Engineer: The site on this AtuA-like ferredoxin-fold domain-containing protein is largely helical, with nonpolar side chains beside glutamates and arginines. How does an antibody Fv cover the greasy part while accommodating both kinds of charge?

The target sequence is: MKKIQLKKIAHARSGDKGDSSNVGLIAYKQEYYPILCAQVTPEAVRRHFSKIANGPVDRYEVPNLLALNFIIHDSLGGGGTESLKTDAQGKTHGMGLLEMEIEVPDDLIVA

The starting Fv is: VH: QVQLQQSGPELEKPGASVKISCKASGYTFTNYNMNWVKQSHGKSLEWIGLIIIQGGYTSYNQKFRGKATLTVDKSSSTAYMDLLSLTSEDSAVYFCARQKPSEENLDYWGSGTPVTVSS VL: DIELTQSPAIMSASPGEKVTMTCSASSSVFSIHWYQQKSGTSPKRWIYDTSKLASGVPGRFSGSGSGNSYSLTISSVEAEDDATYYCQQQRGLSITFGSGTKVEIK

Backbone model:
Amino acid sequence: MKKIQLKKIAHARSGDKGDSSNVGLIAYKQEYYPILCAQVTPEAVRRHFSKIANGPVDRYEVPNLLALNFIIHDSLGGGGTESLKTDAQGKTHGMGLLEMEIEVPDDLIVA
Amino acid sequence: QVQLQQSGPELEKPGASVKISCKASGYTFTNYNMNWVKQSHGKSLEWIGLIIIQGGYTSYNQKFRGKATLTVDKSSSTAYMDLLSLTSEDSAVYFCARQKPSEENLDYWGSGTPVTVSS
Amino acid sequence: DIELTQSPAIMSASPGEKVTMTCSASSSVFSIHWYQQKSGTSPKRWIYDTSKLASGVPGRFSGSGSGNSYSLTISSVEAEDDATYYCQQQRGLSITFGSGTKVEIK
């Protein structure tokens, strides 16, 4: 097993709804999807965002799109007319998620 | 009704190999991970490794690399563990345990397969 | 890797007593899971995600904790609670178990 960041095998999309953030994580290839499912758990995402999220994380699987959709509750610190929140470095939740490290088989070919 | 039916007790000589089976029923086999756990008599539980059944990917506890090999037969909904080069230290009860990929816990366990390595 | 240390290793209790056992992690974890194993049987998932009771688990059981320190409490023990309790965590794909706490009911 070797460690890689998610960005090597997936891309991400972010949006907000109320006090929650929606993050989609989409595998580049079908062979990557089971690896994402096994390692990018709600608890792993909650750990990854522990400094900015106080609520639970829900995960929804969309296998026909090779996607995992996350709802990260209590992640925005309030509402109003503002569209998106970023961290102290200006990163969206999708950009931040792609930095997560996971373990993959040594022989897995990544783009 | 979820069931994990494990193969029966094994008695083997040092240096031999054994293959333990875990037949799953009552759920979609390929939607879950399968873990294997060792319990020596009077000792705690040791995680051996898992197989991500859908992709066939395995991850092992470093202690068991080269000792254990995890495989599956999707058509029979059966997980297997091969133990190689048996010694008396391999005498234990071995469990298979199901894991939902979205969870970090083991929700159903097999009945266990005793393995005894005699000298 | 993360080590889980359970304390005490063995405890005795009389029916009706409150018992508390601990699971200490060598590094901070976000969740601990607990398994009950009676002599000669397979472990059963007992408490998961720190505080959620598995199906069929009596309400006298509870789990709590955060960071490095987690506990399982039985508010009023019964004879059927005589078992060994193991804690567990996962990081990435790697799982570790605690050494167990054996509860003996007199």
């Amino acid at each position: 097993m070797k460690k890689i960041q998610l960005k090597k095998i997936a891309h991400a999309r972010s949006g907000d709804k109320g006090d929650s953030s929606n993050v989609g994580l989409i595998a580049y290839k079908q062979e990557y999807y089971p690896i994402l499912c096994a390692q990018v758990t709600p608890e792993a995402v909650r750990r990854h965002f522990s400094k900015i999220a106080n609520g639970p994380v829900d995960r929804y699987e969309v296998p026909n799109l090779l996607a995992l959709n996350f709802i990260i509750h209590d992640s925005l610190g309030g509402g109003g007319t503002e569209s998106l929140k970023t961290d102290a470095q200006g990163k969206t939740h999708g950009m931040g998620l792609l930095e997560m490290e996971i373990e993959v088989p040594d022989d897995l070919i990544v783009a | 009704q979820v069931q994990l039916q494990q193969s029966g007790p094994e008695l083997e000589k040092p240096g031999a190999s054994v293959k333990i089976s875990c037949k799953a029923s009552g759920y979609t086999f390929t939607n879950y991970n399968m873990n294997w756990v060792k319990q020596s008599h009077g000792k705690s539980l040791e995680w051996i490794g898992l197989i991500i059944i859908q992709g066939g990917y395995t991850s092992y506890n470093q202690k068991f690399r080269g000792k254990a090999t995890l495989t599956v037969d999707k058509s029979s909904s059966t997980a297997y563990m091969d133990l190689l080069s048996l010694t008396s230290e391999d005498s234990a009860v071995y469990f298979c345990a199901r894991q939902k990929p979205s969870e970090e816990n083991l929700d159903y366990w097999g009945s266990g397969t005793p393995v005894t390595v005699s000298s | 890797d993360i080590e889980l240390t359970q304390s005490p290793a063995i405890m005795s209790a009389s029916p009706g007593e409150k018992v508390t056992m601990t699971c200490s992690a060598s590094s901070s974890v976000f969740s601990i899971h607990w398994y009950q194993q009676k002599s000669g049987t397979s472990p059963k998932r007992w408490i998961y995600d720190t505080s959620k009771l598995a199906s069929g688990v009596p309400g006298r059981f509870s789990g709590s904790g955060s960071g490095n320190s987690y506990s399982l409490t039985i508010s009023s023990v019964e004879a059927e609670d005589d078992a060994t309790y193991y804690c567990q965590q996962q990081r990435g794909l790697s799982i570790t178990f605690g050494s167990g706490t054996k509860v003996e009911i007199k």

Analyst: Every structure and binding effect here is computed, not measured. Numbering runs sequentially along each chain. HC and LC mark the antibody's heavy and light chains, and other residues belong to the target.

Engineer: What does the first trial, HC Y57F in CDR-H2, do?

Analyst: It is predicted to weaken binding. HC Tyr57 hydrogen-bonds to the backbone of target Glu31 and rests against Ile35 and Pro105. With phenylalanine, the complex has no reliable arrangement. The ring survives the change, so the missing hydroxyl is the likely cause.

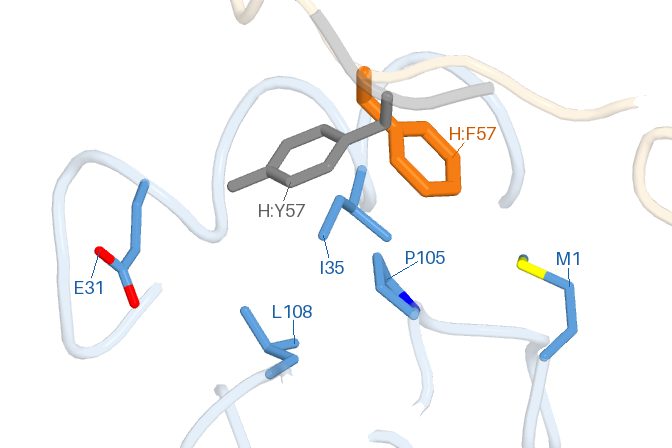
HC Y57F near target Glu31, Ile35 and Pro105, with the old side chain gray, the new one orange and target residues blue. Each close-up shows one of several predicted models, with close polar atoms joined by dashes; the text goes by what most predictions agree on, which may be fewer bonds.

Engineer: What about LC S94R in CDR-L3?

Analyst: Predicted affinity stays about level. The serine has no lasting contact, while arginine forms a salt bridge with target Glu103. That pairing may only just repay the cost of shedding water. The starting design remains the incumbent.

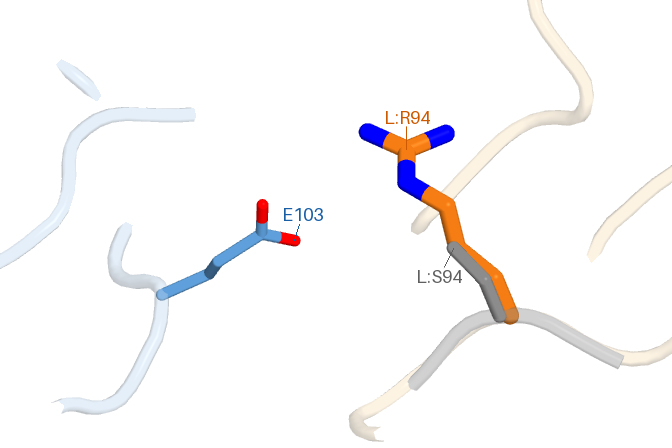
LC S94R beside target Glu103.

Engineer: And HC S102P in CDR-H3?

Analyst: The variant is predicted to bind far more weakly. HC Ser102 only grazes target Thr41, Pro42 and Arg59, yet proline leaves the docking uncertain. Proline restricts the backbone and removes its amide hydrogen, which this stretch of loop may not tolerate.

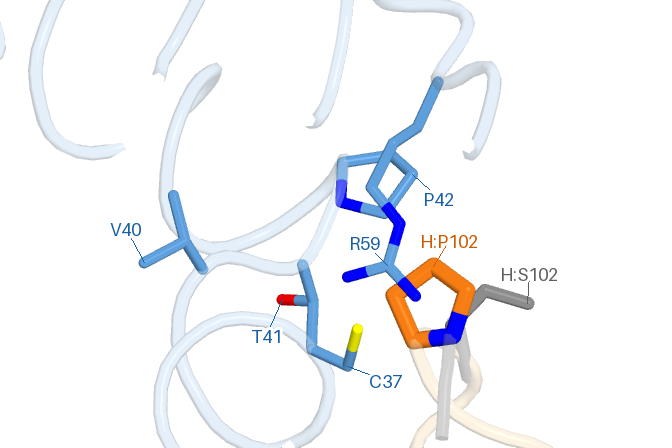
HC S102P laid onto the earlier pose, near target Thr41, Pro42 and Arg59.

Engineer: How does HC E104I fare together with LC F30V?

Analyst: Predicted affinity falls sharply. In CDR-H3, HC Glu104 hydrogen-bonds to target Thr41 and pairs with Arg47. In CDR-L1, LC Phe30 lies against Arg46, Arg47 and Ser50. The variant has no dependable pose. Isoleucine cannot make those polar bonds and valine covers less surface, but this trial cannot divide the blame.

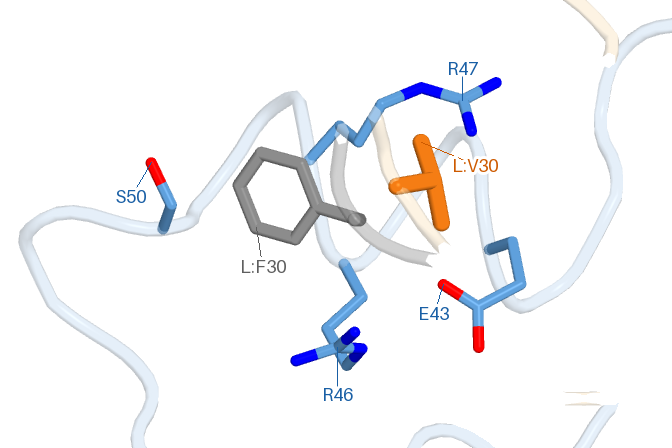
LC F30V laid onto the earlier pose, near target Arg46, Arg47 and Ser50.

Engineer: What happens with LC L93Y in CDR-L3?

Analyst: It is predicted to weaken binding greatly. LC Leu93 sits against target Gln39, whereas the tyrosine variant cannot be placed with confidence. A longer, rigid ring may not fit where the branched side chain does.

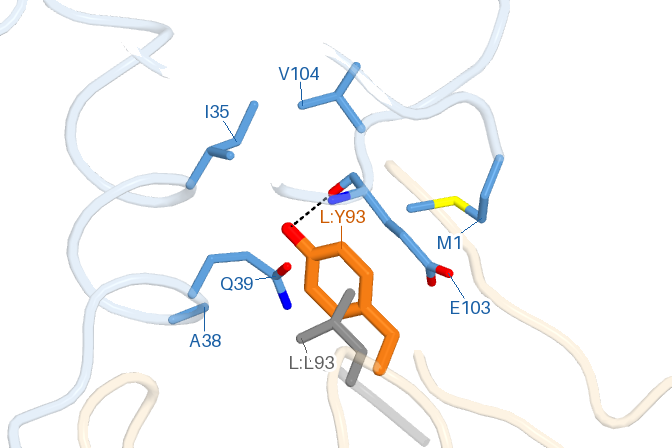
LC L93Y near target Ile35, Ala38 and Gln39.

Engineer: And HC P101E in CDR-H3?

Analyst: Predicted affinity is essentially unchanged, so the incumbent stays. Both proline and glutamate lean against target Cys37. Glutamate's methylene groups may stand in for the carbons of the ring.

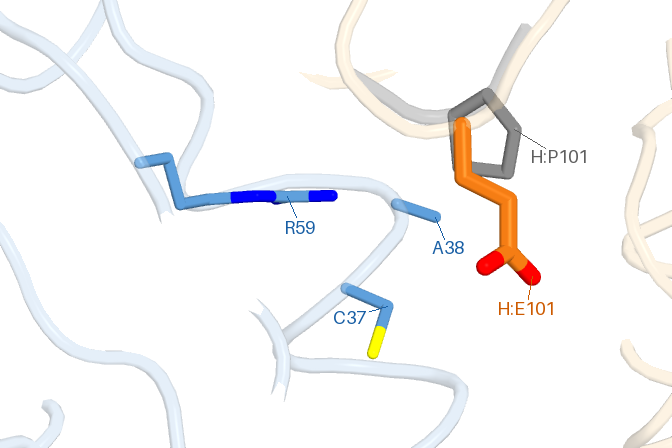
HC P101E near target Cys37, Ala38 and Arg59.

Engineer: What does HC E104D do?

Analyst: That design is predicted to bind much more weakly. The glutamate's bonds to target Thr41 and Arg47 give way to an unresolved interface. Aspartate keeps the charge but is a methylene shorter, which suggests that reach matters here.

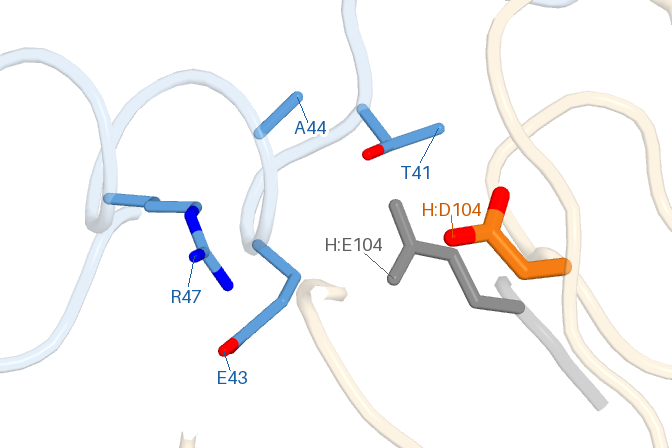
HC E104D near target Thr41, Glu43 and Arg47.

Engineer: How about LC Q90K in CDR-L3?

Analyst: It is predicted to strengthen binding and becomes the incumbent. The glutamine only brushes target Arg47, and the lysine only brushes Ala38 and Glu43. Other contacts shift: LC Phe30 now meets Glu43, while HC Glu104 settles against Thr41, loses its salt bridge with Arg47 and approaches the like-charged Glu43. Lysine may offset those neighboring acids, though the mixed contacts give no clear explanation.

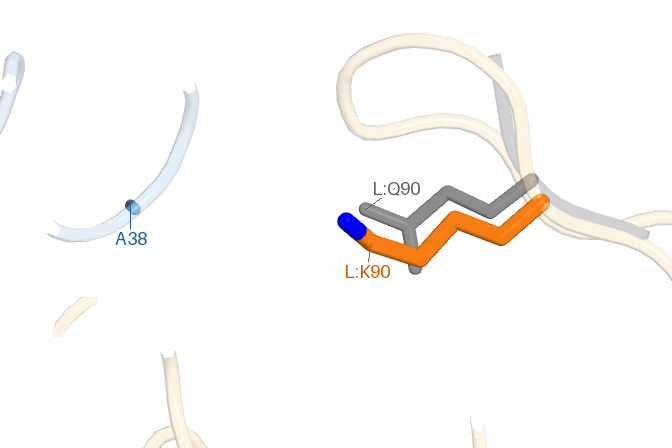
LC Q90K beside target Ala38.

Engineer: What does LC S94R do on this background?

Analyst: Predicted affinity rises, and the change is carried forward with LC Q90K. Arginine again replaces an unengaged serine and forms a salt bridge with target Glu103. The same bridge brings no clear gain in the starting design, so its value may depend on how the loop sits with LC Lys90.

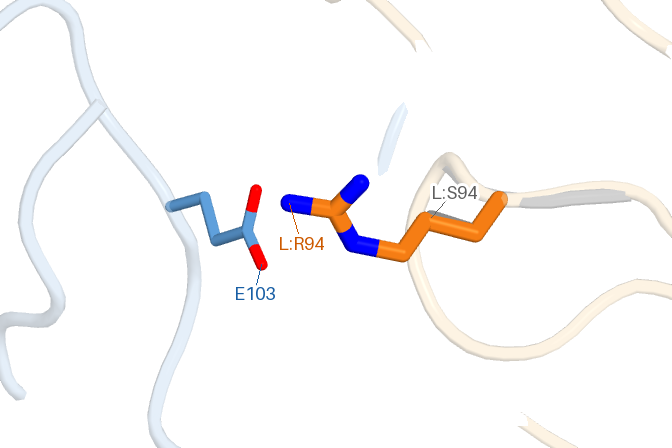
LC S94R with target Glu103.

Engineer: And HC N105Y in CDR-H3?

Analyst: Binding is predicted to weaken severely, and the incumbent holds. Neither side chain keeps a contact with the target, but the hydrogen bond from LC Ser31 to target Glu43 disappears. The bulky ring may disturb neighboring loops.

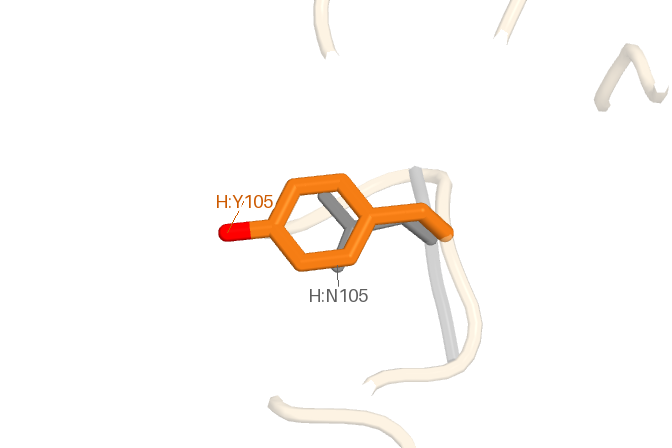
HC N105Y, with no target residue close enough to draw.

Engineer: What comes of LC R91E in CDR-L3?

Analyst: Predicted affinity drops steeply. LC Arg91 lies against target Arg47 despite their shared charge, and glutamate loses that contact without forming a salt bridge. LC Phe30 and LC Ser31 both let go of target Glu43, and HC Glu104 no longer nestles against Thr41. LC Lys90 gains a hydrogen bond to the Ala38 backbone, but LC Asp49 comes close to Glu43. Arginines can stack, and another acid may be unwelcome in this already acidic neighborhood.

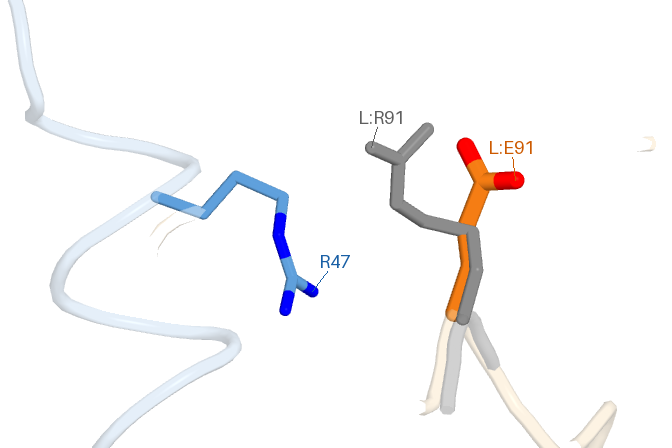
LC R91E beside target Arg47.

Engineer: What about HC Y57F combined with LC R91K?

Analyst: The pair is predicted to bind far more weakly. No trustworthy pose remains to replace the tyrosine's hydrogen bond to target Glu31 or the arginine's contact with Arg47. Lysine keeps the charge without the flat guanidinium group. However, HC Y57F alone is unfavorable in the starting design, so lysine's share is unknown.

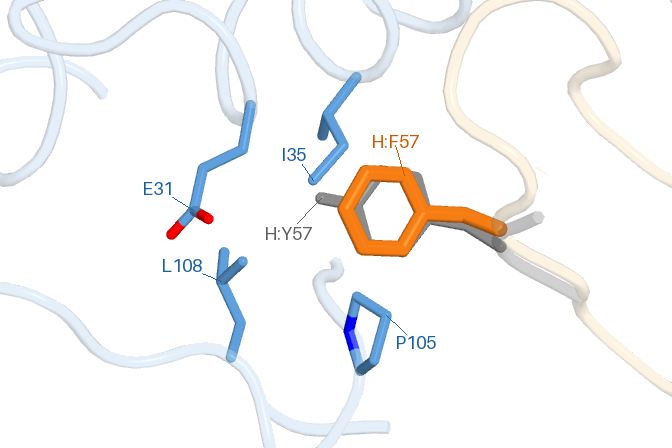
HC Y57F near target Glu31, Ile35, Pro105 and Leu108.

Engineer: And HC N33L in CDR-H1 with HC L106P in CDR-H3?

Analyst: This design is predicted to bind more tightly and takes over as the incumbent. HC Asn33 only skims target Ala38, while leucine fits against it, a natural partner for a methyl group. HC position 106 has no persistent target contact before or after, although proline could stiffen the loop. The gain belongs to the pair, since neither change appears alone.

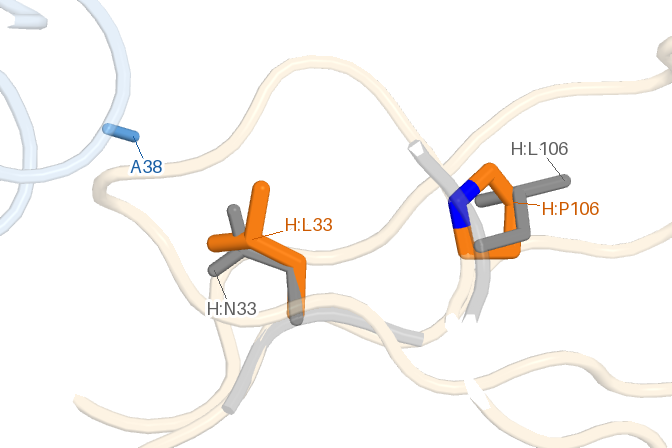
HC N33L and HC L106P, with target Ala38.

Engineer: What does HC I53V in CDR-H2 do?

Analyst: It leaves predicted affinity about the same and is not kept. Neither residue engages the target steadily, so trimming one carbon probably matters little.

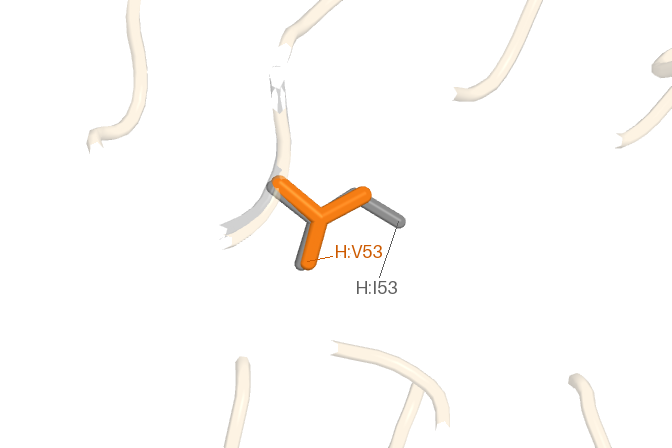
HC I53V, with no target residue near enough to show.

Engineer: And HC P101S?

Analyst: It is predicted to weaken binding drastically. Proline's contact with target Cys37 gives way to an uncertain pose. Glutamate is tolerated here in the starting design, so the ring itself may be dispensable. Serine may simply offer too little hydrocarbon, though the backgrounds differ.

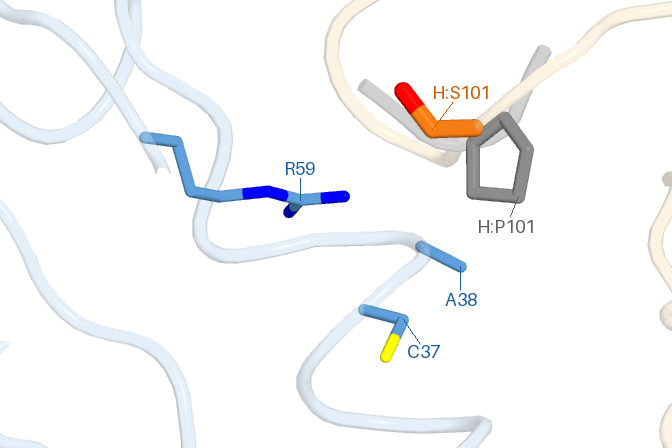
HC P101S laid onto the earlier pose, near target Cys37, Ala38 and Arg59.

Engineer: Which design is best overall?

Analyst: The incumbent, carrying HC N33L, HC L106P, LC Q90K and LC S94R. It is predicted to bind far more tightly than the start, with a confidently modelled interface.

Its sequences are: VH: QVQLQQSGPELEKPGASVKISCKASGYTFTNYLMNWVKQSHGKSLEWIGLIIIQGGYTSYNQKFRGKATLTVDKSSSTAYMDLLSLTSEDSAVYFCARQKPSEENPDYWGSGTPVTVSS VL: DIELTQSPAIMSASPGEKVTMTCSASSSVFSIHWYQQKSGTSPKRWIYDTSKLASGVPGRFSGSGSGNSYSLTISSVEAEDDATYYCQQKRGLRITFGSGTKVEIK

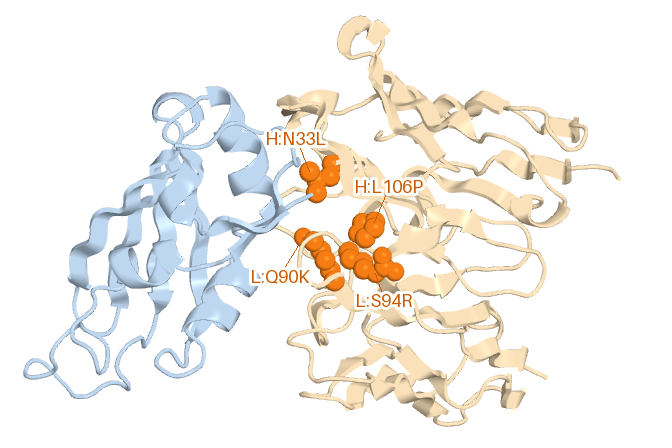
The final complex, with the target pale blue, the binder pale orange and changed side chains as orange spheres.

Engineer: What does this target want from a binder?

Analyst: The predictions favor nonpolar cover for the helical patch: HC Ile52 over target Pro34 and Ala38, HC Leu33 at Ala38, LC Leu93 at Ala38 and Gln39, and enough hydrocarbon at HC position 101 to meet Cys37. HC Tyr57 supplies both a ring and a hydroxyl for the Glu31 backbone.

On the charged side, they favor the full length of HC Glu104 for target Thr41 and LC Arg91 against Arg47. LC Phe30 spans Glu43, Arg46 and Arg47, and LC Ser31 hydrogen-bonds to Glu43. LC Lys90 helps, as does LC Arg94 alongside it, although the bridge to target Glu103 is not among the final design's main contacts.

They disfavor phenylalanine at HC 57, serine at HC 101, proline at HC 102, aspartate at HC 104, tyrosine at HC 105 or LC 93, and glutamate at LC 91. Fit and reach appear to count for more here than simply matching opposite charges.